# Minibinder design against an Acinetobacter barstar family protein

## The starting design and how it sits

The starting design is a helical minibinder of 90 residues that rests its first two helices against a barstar family protein from Acinetobacter. Nothing here is measured in an experiment: all structures and binding effects are computational predictions.

Target sequence: MNEFEKDCWLKVAYKVNCNQHINENISKVSHIILDGNYIHSENDLYCYIGEQVCGILGYMGYSTSALSECLTEENLRPICRPLNITWKNFKSSELNFNCLDDLNYLVELLKEDAILKIQI

Starting binder sequence: SSLPELIVKKVRSVGEDSKEKGMKDKSGLIDLAKRLEAVADLANFDESEQNFKKSLIKLVSFLDSMIESGDDSKFDKFFSLVDELEANAN

On binder helix 1, L3 lies against target V12 and K15, L6 against target K11 and K15, and I7 against target V12. Binder K10 touches target W9 and forms a salt bridge with target E5. On helix 2, binder R35 pairs with target E51 and leans on target W9 and I56. Binder L32 also meets target W9, binder A38 and V39 sit by the target's I56/L57 loop, and binder L42 touches target V16.

Each round makes one or more substitutions in the template, the best binder so far, and is compared with it.

## The two contact helices

Round 1 is L6->F + L42->Y + D64->N, and predicted affinity turns out higher. The pose shifts, and where binder L6 touches target K11 and K15, F6 lies against target E5, C8, W9 and V12. Binder Y42 keeps the contact with target V16, and position 64 has no lasting target contact either way. Elsewhere, binder L3, R35 and A43 gain contacts, while L32 and V39 lose theirs. The ring at position 6 plausibly covers more nonpolar surface, but this round cannot divide the credit. All three substitutions enter the template.

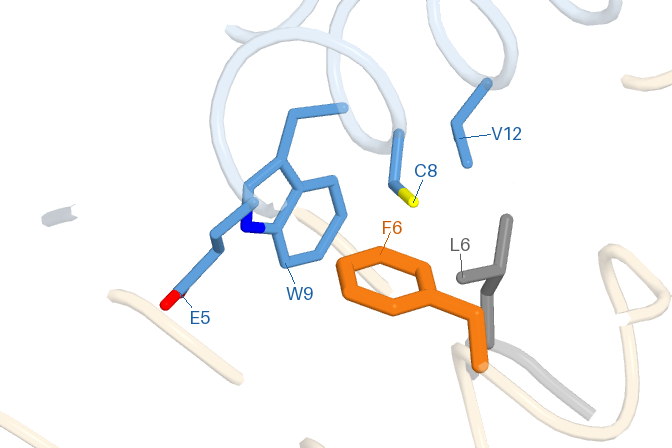
L6->F by target E5, C8, W9 and V12, with the old binder laid onto the new pose and, as in all close-ups, the old side chain gray, the new one orange and target residues blue. Dashes in these pictures mark polar contacts in a single prediction; the discussion ignores those that don't recur across predictions.

Under R35->H, in round 2, predicted binding is much worse. Binder R35 runs along target W9, I56 and L57 and forms a salt bridge with target E51, whereas the histidine variant cannot be placed reliably on the target. Histidine is shorter and mostly neutral, so it probably supplies neither the reach nor the charge. R35 stays.

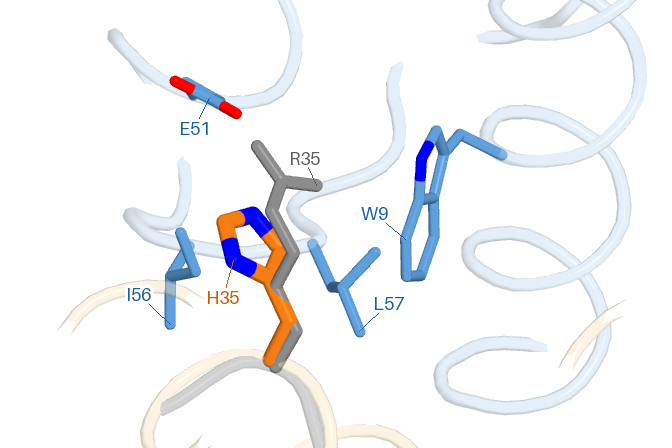
R35->H overlaid on the earlier pose, with target W9, E51, I56 and L57.

Evaluating Y42->L in round 3 suggests poorer binding. Both side chains touch target V16, so the contacts do not explain the difference, though the larger ring may cover that surface better. This reversal does show that Y42 contributes to the modelled binding of the round 1 design, and it is kept.

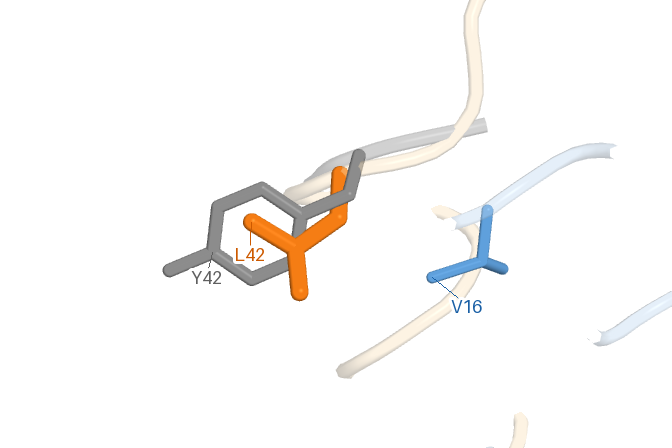
Y42->L next to target V16.

## The start of helix 1 and its surroundings

Round 4 looks at L3->K, and the prediction is sharply reduced binding. Binder L3 nestles against target K11, V12 and K15, and with lysine no dependable pose emerges. A positive charge between two target lysines is likely to be repelled, and it makes a poor partner for valine. The template keeps L3.

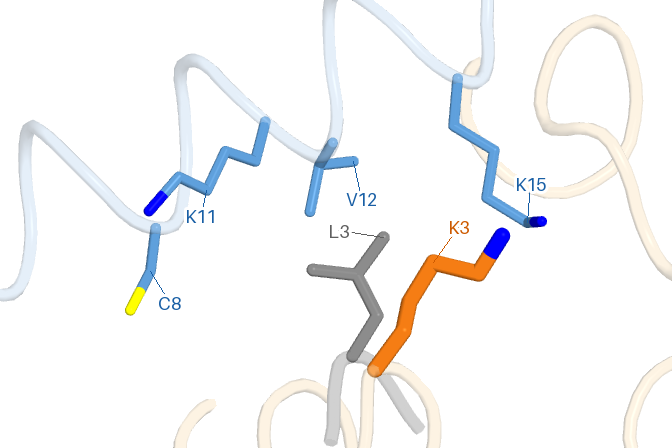
L3->K overlaid on the earlier pose, with target C8, K11, V12 and K15.

In round 5's F6->D variant, the binder's modelled hold on the target is far weaker. The ring that spans target E5, C8, W9 and V12 is gone, and the complex becomes uncertain. Aspartate probably fails to cover this largely nonpolar patch while bringing a negative charge close to target E5. F6 remains.

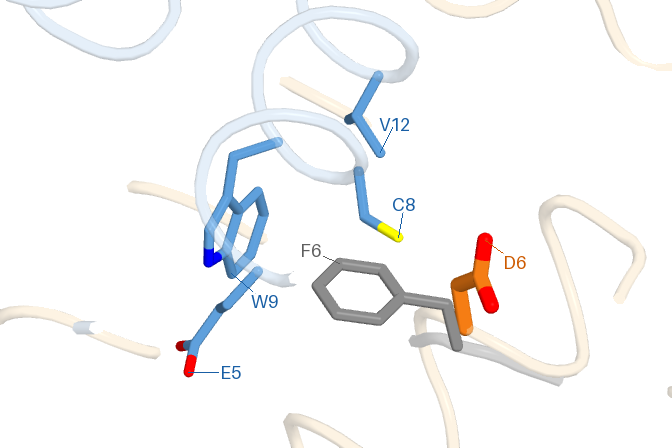
F6->D overlaid on the earlier pose, with target E5, C8, W9 and V12.

Round 6, L3->E + A38->F + N44->D, is a large predicted regression from the template. Beforehand, binder L3 touches target K11, V12 and K15, binder A38 touches target L57, and binder N44 hydrogen-bonds to target K15 through the backbone. The variant has no trustworthy pose. Losing the nonpolar side chain at position 3 could be the cause, as in round 4, but the three effects cannot be separated. None is kept.

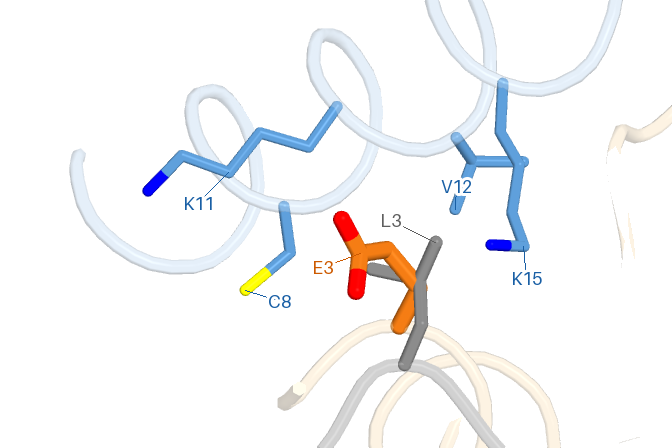
L3->E among target C8, K11, V12 and K15.

Following L3->Y in round 7, computed affinity comes out higher. Tyrosine retains only target K15 of leucine's three partners, while binder N44 newly touches target C18 and N19 and hydrogen-bonds to the latter. An aromatic ring can lie along the hydrocarbon part of a lysine, which may suit this spot, although the gain could also come from the contacts of N44. Y3 joins the template.

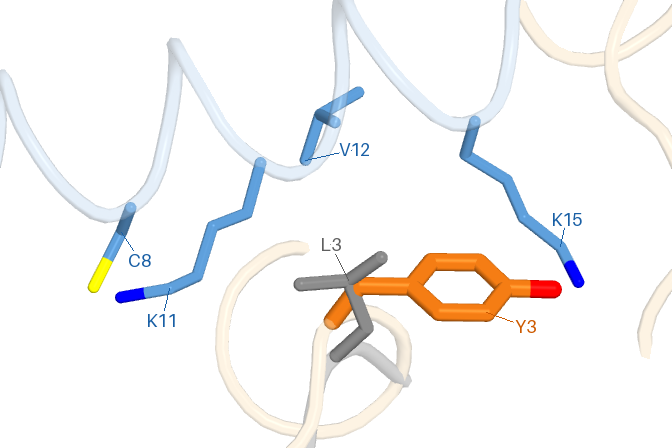
L3->Y among target C8, K11, V12 and K15.

## Around target W9, and the binder's periphery

With K10->N + K34->R + R35->Y in round 8, binding is expected to be much worse. In the template, binder K10 pairs with target E5 and binder R35 with target E51, and both lean on target W9. Binder K34 only grazes target I56. The variant removes both salt bridges and finds no convincing placement. Round 2 makes the loss of R35 a suspect, without clearing the other two substitutions. The template is unchanged.

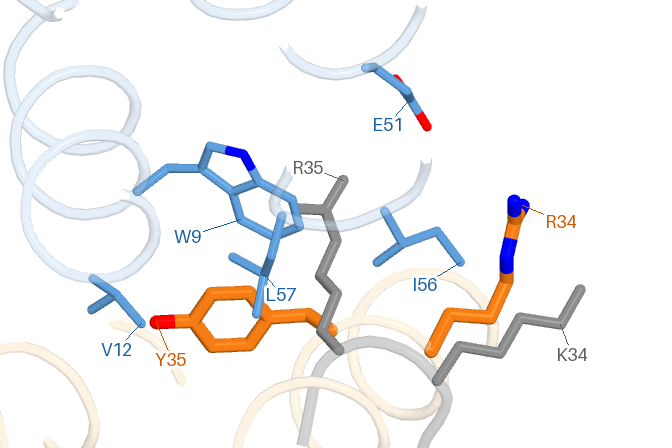
R35->Y and K34->R, with target W9, V12, E51, I56 and L57.

Modelling F6->L + Y42->L in round 9 suggests far poorer binding. Binder F6 covers target E5, C8, W9 and V12, while Y42 by now only brushes target K15 and V16. With both leucines the pose is unresolved. These are the starting residues, so their fit evidently depends on the rest of the binder. Both rings stay.

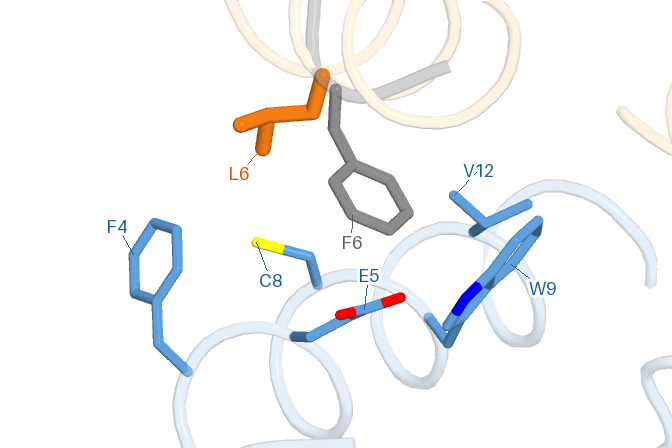
F6->L overlaid on the earlier pose, with target F4, E5, C8, W9 and V12.

Round 10 tries V60->I, and the predicted effect is a steep drop in binding. Binder V60, on helix 3, makes no consistent contact with the target, yet the variant cannot be positioned with confidence. The contacts offer no explanation, though an extra methyl group might disturb the binder's own packing. V60 is retained.

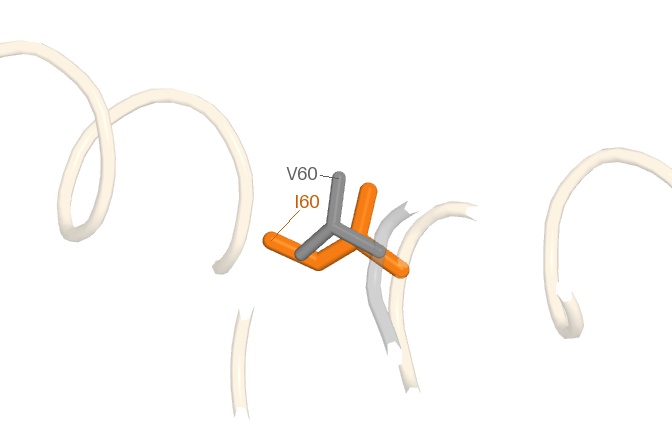
V60->I, with no target residue close enough to be drawn.

In the F6->Y + E49->S variant of round 11, the predicted hold on the target is much weaker. Binder F6 sits on target E5, C8, W9 and V12, and binder E49, in a loop, forms a salt bridge with target K15. No clear pose survives the change. A hydroxyl may be unwelcome on the nonpolar patch, or the missing charge may be enough by itself. Neither substitution is adopted.

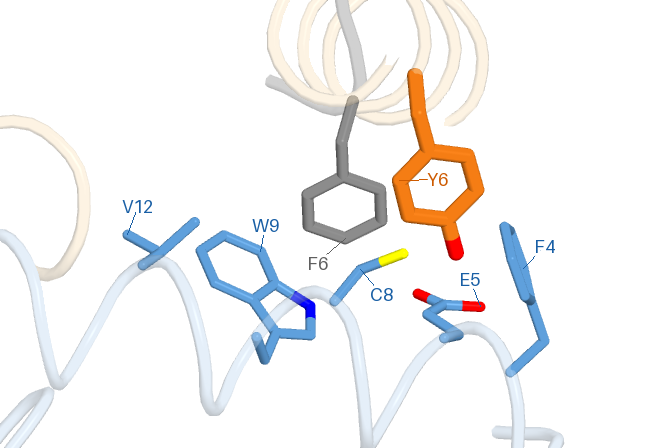
F6->Y overlaid on the earlier pose, with target F4, E5, C8, W9 and V12.

Round 12, F6->L alone, falls far behind the template in predicted binding. The model again settles on no pose, so this substitution is enough to account for round 9. Leucine is nonpolar too, which suggests that the patch formed by target E5, C8, W9 and V12 needs the broad, flat shape of phenylalanine in this arrangement. F6 stays.

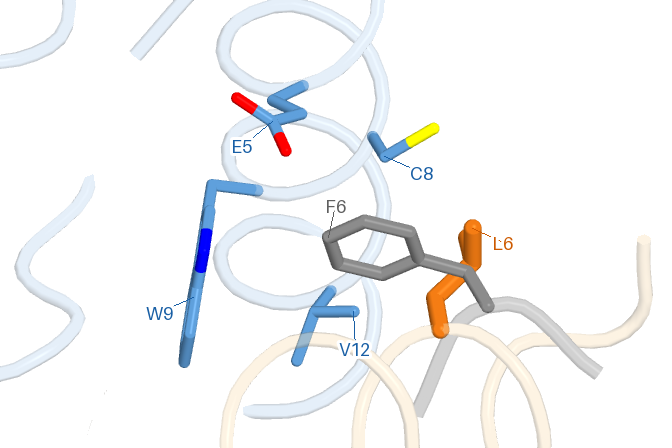
F6->L beside target E5, C8, W9 and V12.

Predicted affinity after E49->Q, in round 13, turns out much lower. Glutamine is about the size of glutamate but lacks the charge that pairs with target K15, and the variant's placement is unreliable. That salt bridge probably helps hold this template in position. Its loss could also explain round 11, leaving the effect of tyrosine at position 6 unknown. E49 is kept.

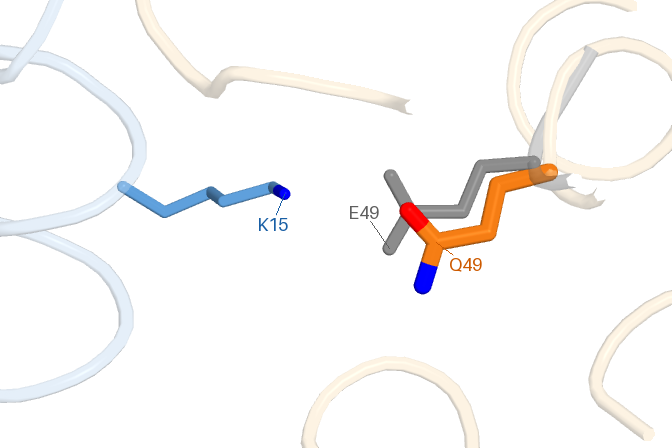
E49->Q overlaid on the earlier pose, with target K15.

## Helix 1 along the target's N-terminal helix, and the flank of helix 2

Under K10->F, in round 14, modelled binding is much better. Binder K10 touches target E5 and W9 and forms a salt bridge with E5. Phenylalanine gives up that bridge, keeps both neighbours and adds target M1 and C8.

The pose shifts as well. Binder F6 leaves target E5, W9 and V12 and picks up target K11, while binder K9 and S13 come to rest on target F4. F10 thus takes over much of the patch that F6 had covered. Burying this surface under a ring appears to be worth more than the charge pair, and F10 enters the template.

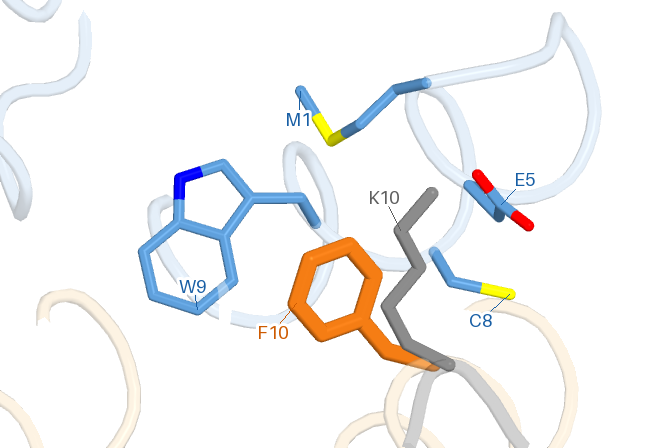
K10->F with target M1, E5, C8 and W9, the old binder laid onto the new pose.

Assessing D41->N in round 15 suggests essentially unchanged binding. Neither side chain at this helix 2 position stays in touch with the target, which fits the indifference to its charge. The template keeps D41.

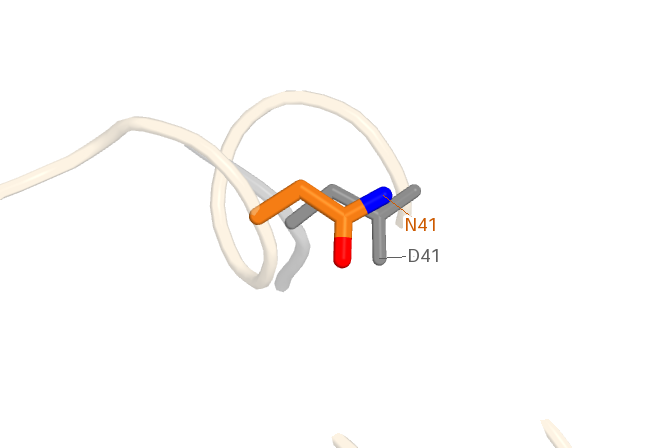
D41->N, with no target residue near enough to be drawn.

Round 16 tests Y3->F + A38->W, and the prediction is little or no effect on binding. Binder Y3 touches only target K15, whereas F3 also reaches target V12 and V16. Binder W38 adds target I56 to the L57 contact made by alanine. The wider contact brings no net gain, although opposing effects could be cancelling. Neither substitution is carried forward.

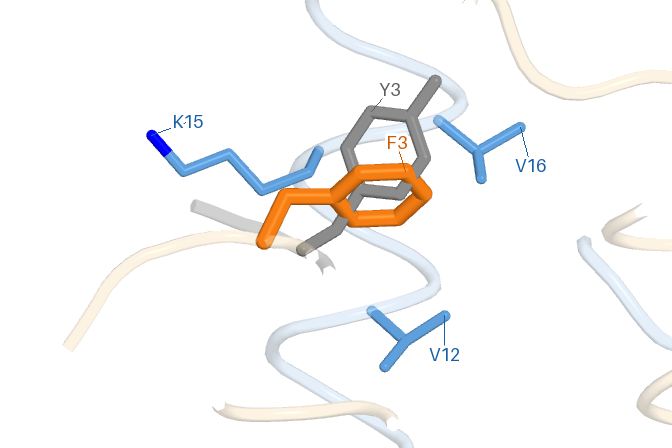
Y3->F next to target V12, K15 and V16.

In round 17's Y3->L + E20->P variant, the binder's computed hold on the target is stronger. Leucine extends the contact at position 3 from target K15 alone to V12, K15 and V16. Binder S1 gains a backbone hydrogen bond to target K15, and binder F6 now touches that lysine too. Position 20, on helix 1, has no stable target contact as either residue.

Leucine may suit the shifted pose better than the one in round 7. However, F3 reaches the same partners in round 16 without a net gain, and proline could be altering the helix, so neither substitution can be credited alone. Both enter the template.

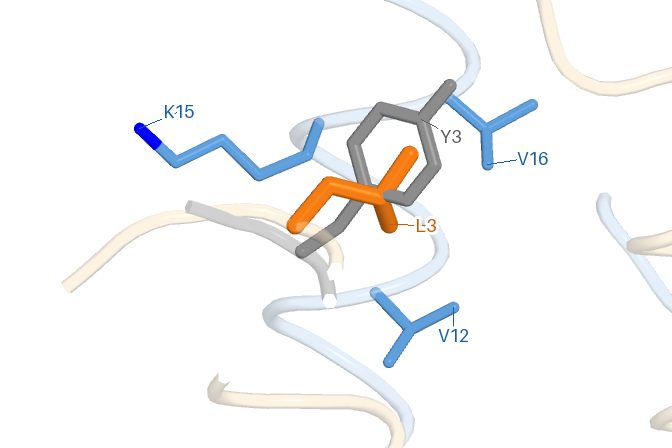
Y3->L next to target V12, K15 and V16.

Round 18, F10->W, is a step back from the template in predicted binding. Tryptophan still touches target E5, C8 and W9 but loses the contact that phenylalanine makes with target M1. The larger double ring probably fits this site less closely, so F10 stays.

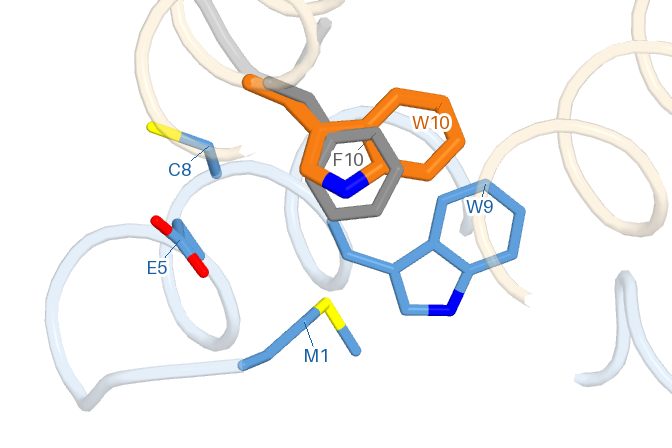
F10->W among target M1, E5, C8 and W9.

## The resulting complex

The best design is the round 17 template, which is predicted to bind far better than the start and has a confidently modelled interface. It carries L6->F + K10->F + E20->P + L42->Y + D64->N, with position 3 back at leucine.

Final binder sequence: SSLPEFIVKFVRSVGEDSKPKGMKDKSGLIDLAKRLEAVADYANFDESEQNFKKSLIKLVSFLNSMIESGDDSKFDKFFSLVDELEANAN

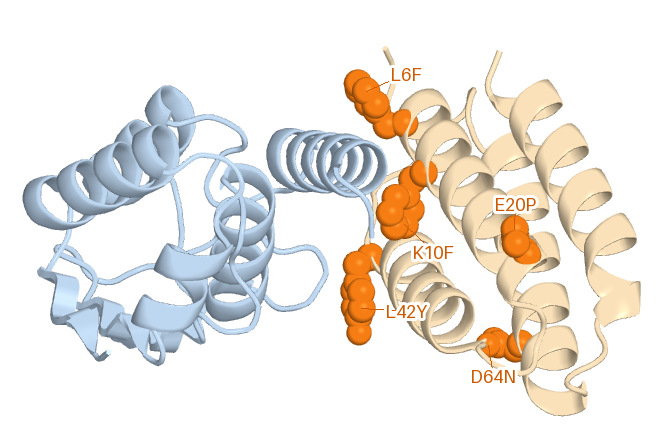
The whole final complex, with the target pale blue, the binder pale orange and side chains that differ from the start as orange spheres.

## What this target wants from a binder

The predictions favor nonpolar side chains from binder helix 1 laid along the target's N-terminal helix. Position 10 does best as phenylalanine, covering target M1, E5, C8 and W9, ahead of both lysine and tryptophan. Position 6 also favors phenylalanine, which ends up against target K11 and K15, although its alternatives are all tested before the round 14 shift. Position 3 suits leucine or an aromatic ring near target V12, K15 and V16, with the preference depending on context. Binder I7, S13, V14 and D17 extend the contact but are never varied.

On helix 2, the models favor arginine at position 35, which both lies on target W9 and I56 and pairs with target E51. Tyrosine is preferred to leucine at position 42 and finishes against target L57. Binder E49 matters while it pairs with target K15, though that bridge is not part of the final interface.

The predictions argue against charges at positions 3 and 6, against replacing R35, and against assuming that more bulk or more contacts will help. Even a conservative change away from the interface, such as V60->I, can be costly in the model, and a preference found in one pose is worth rechecking once the pose moves.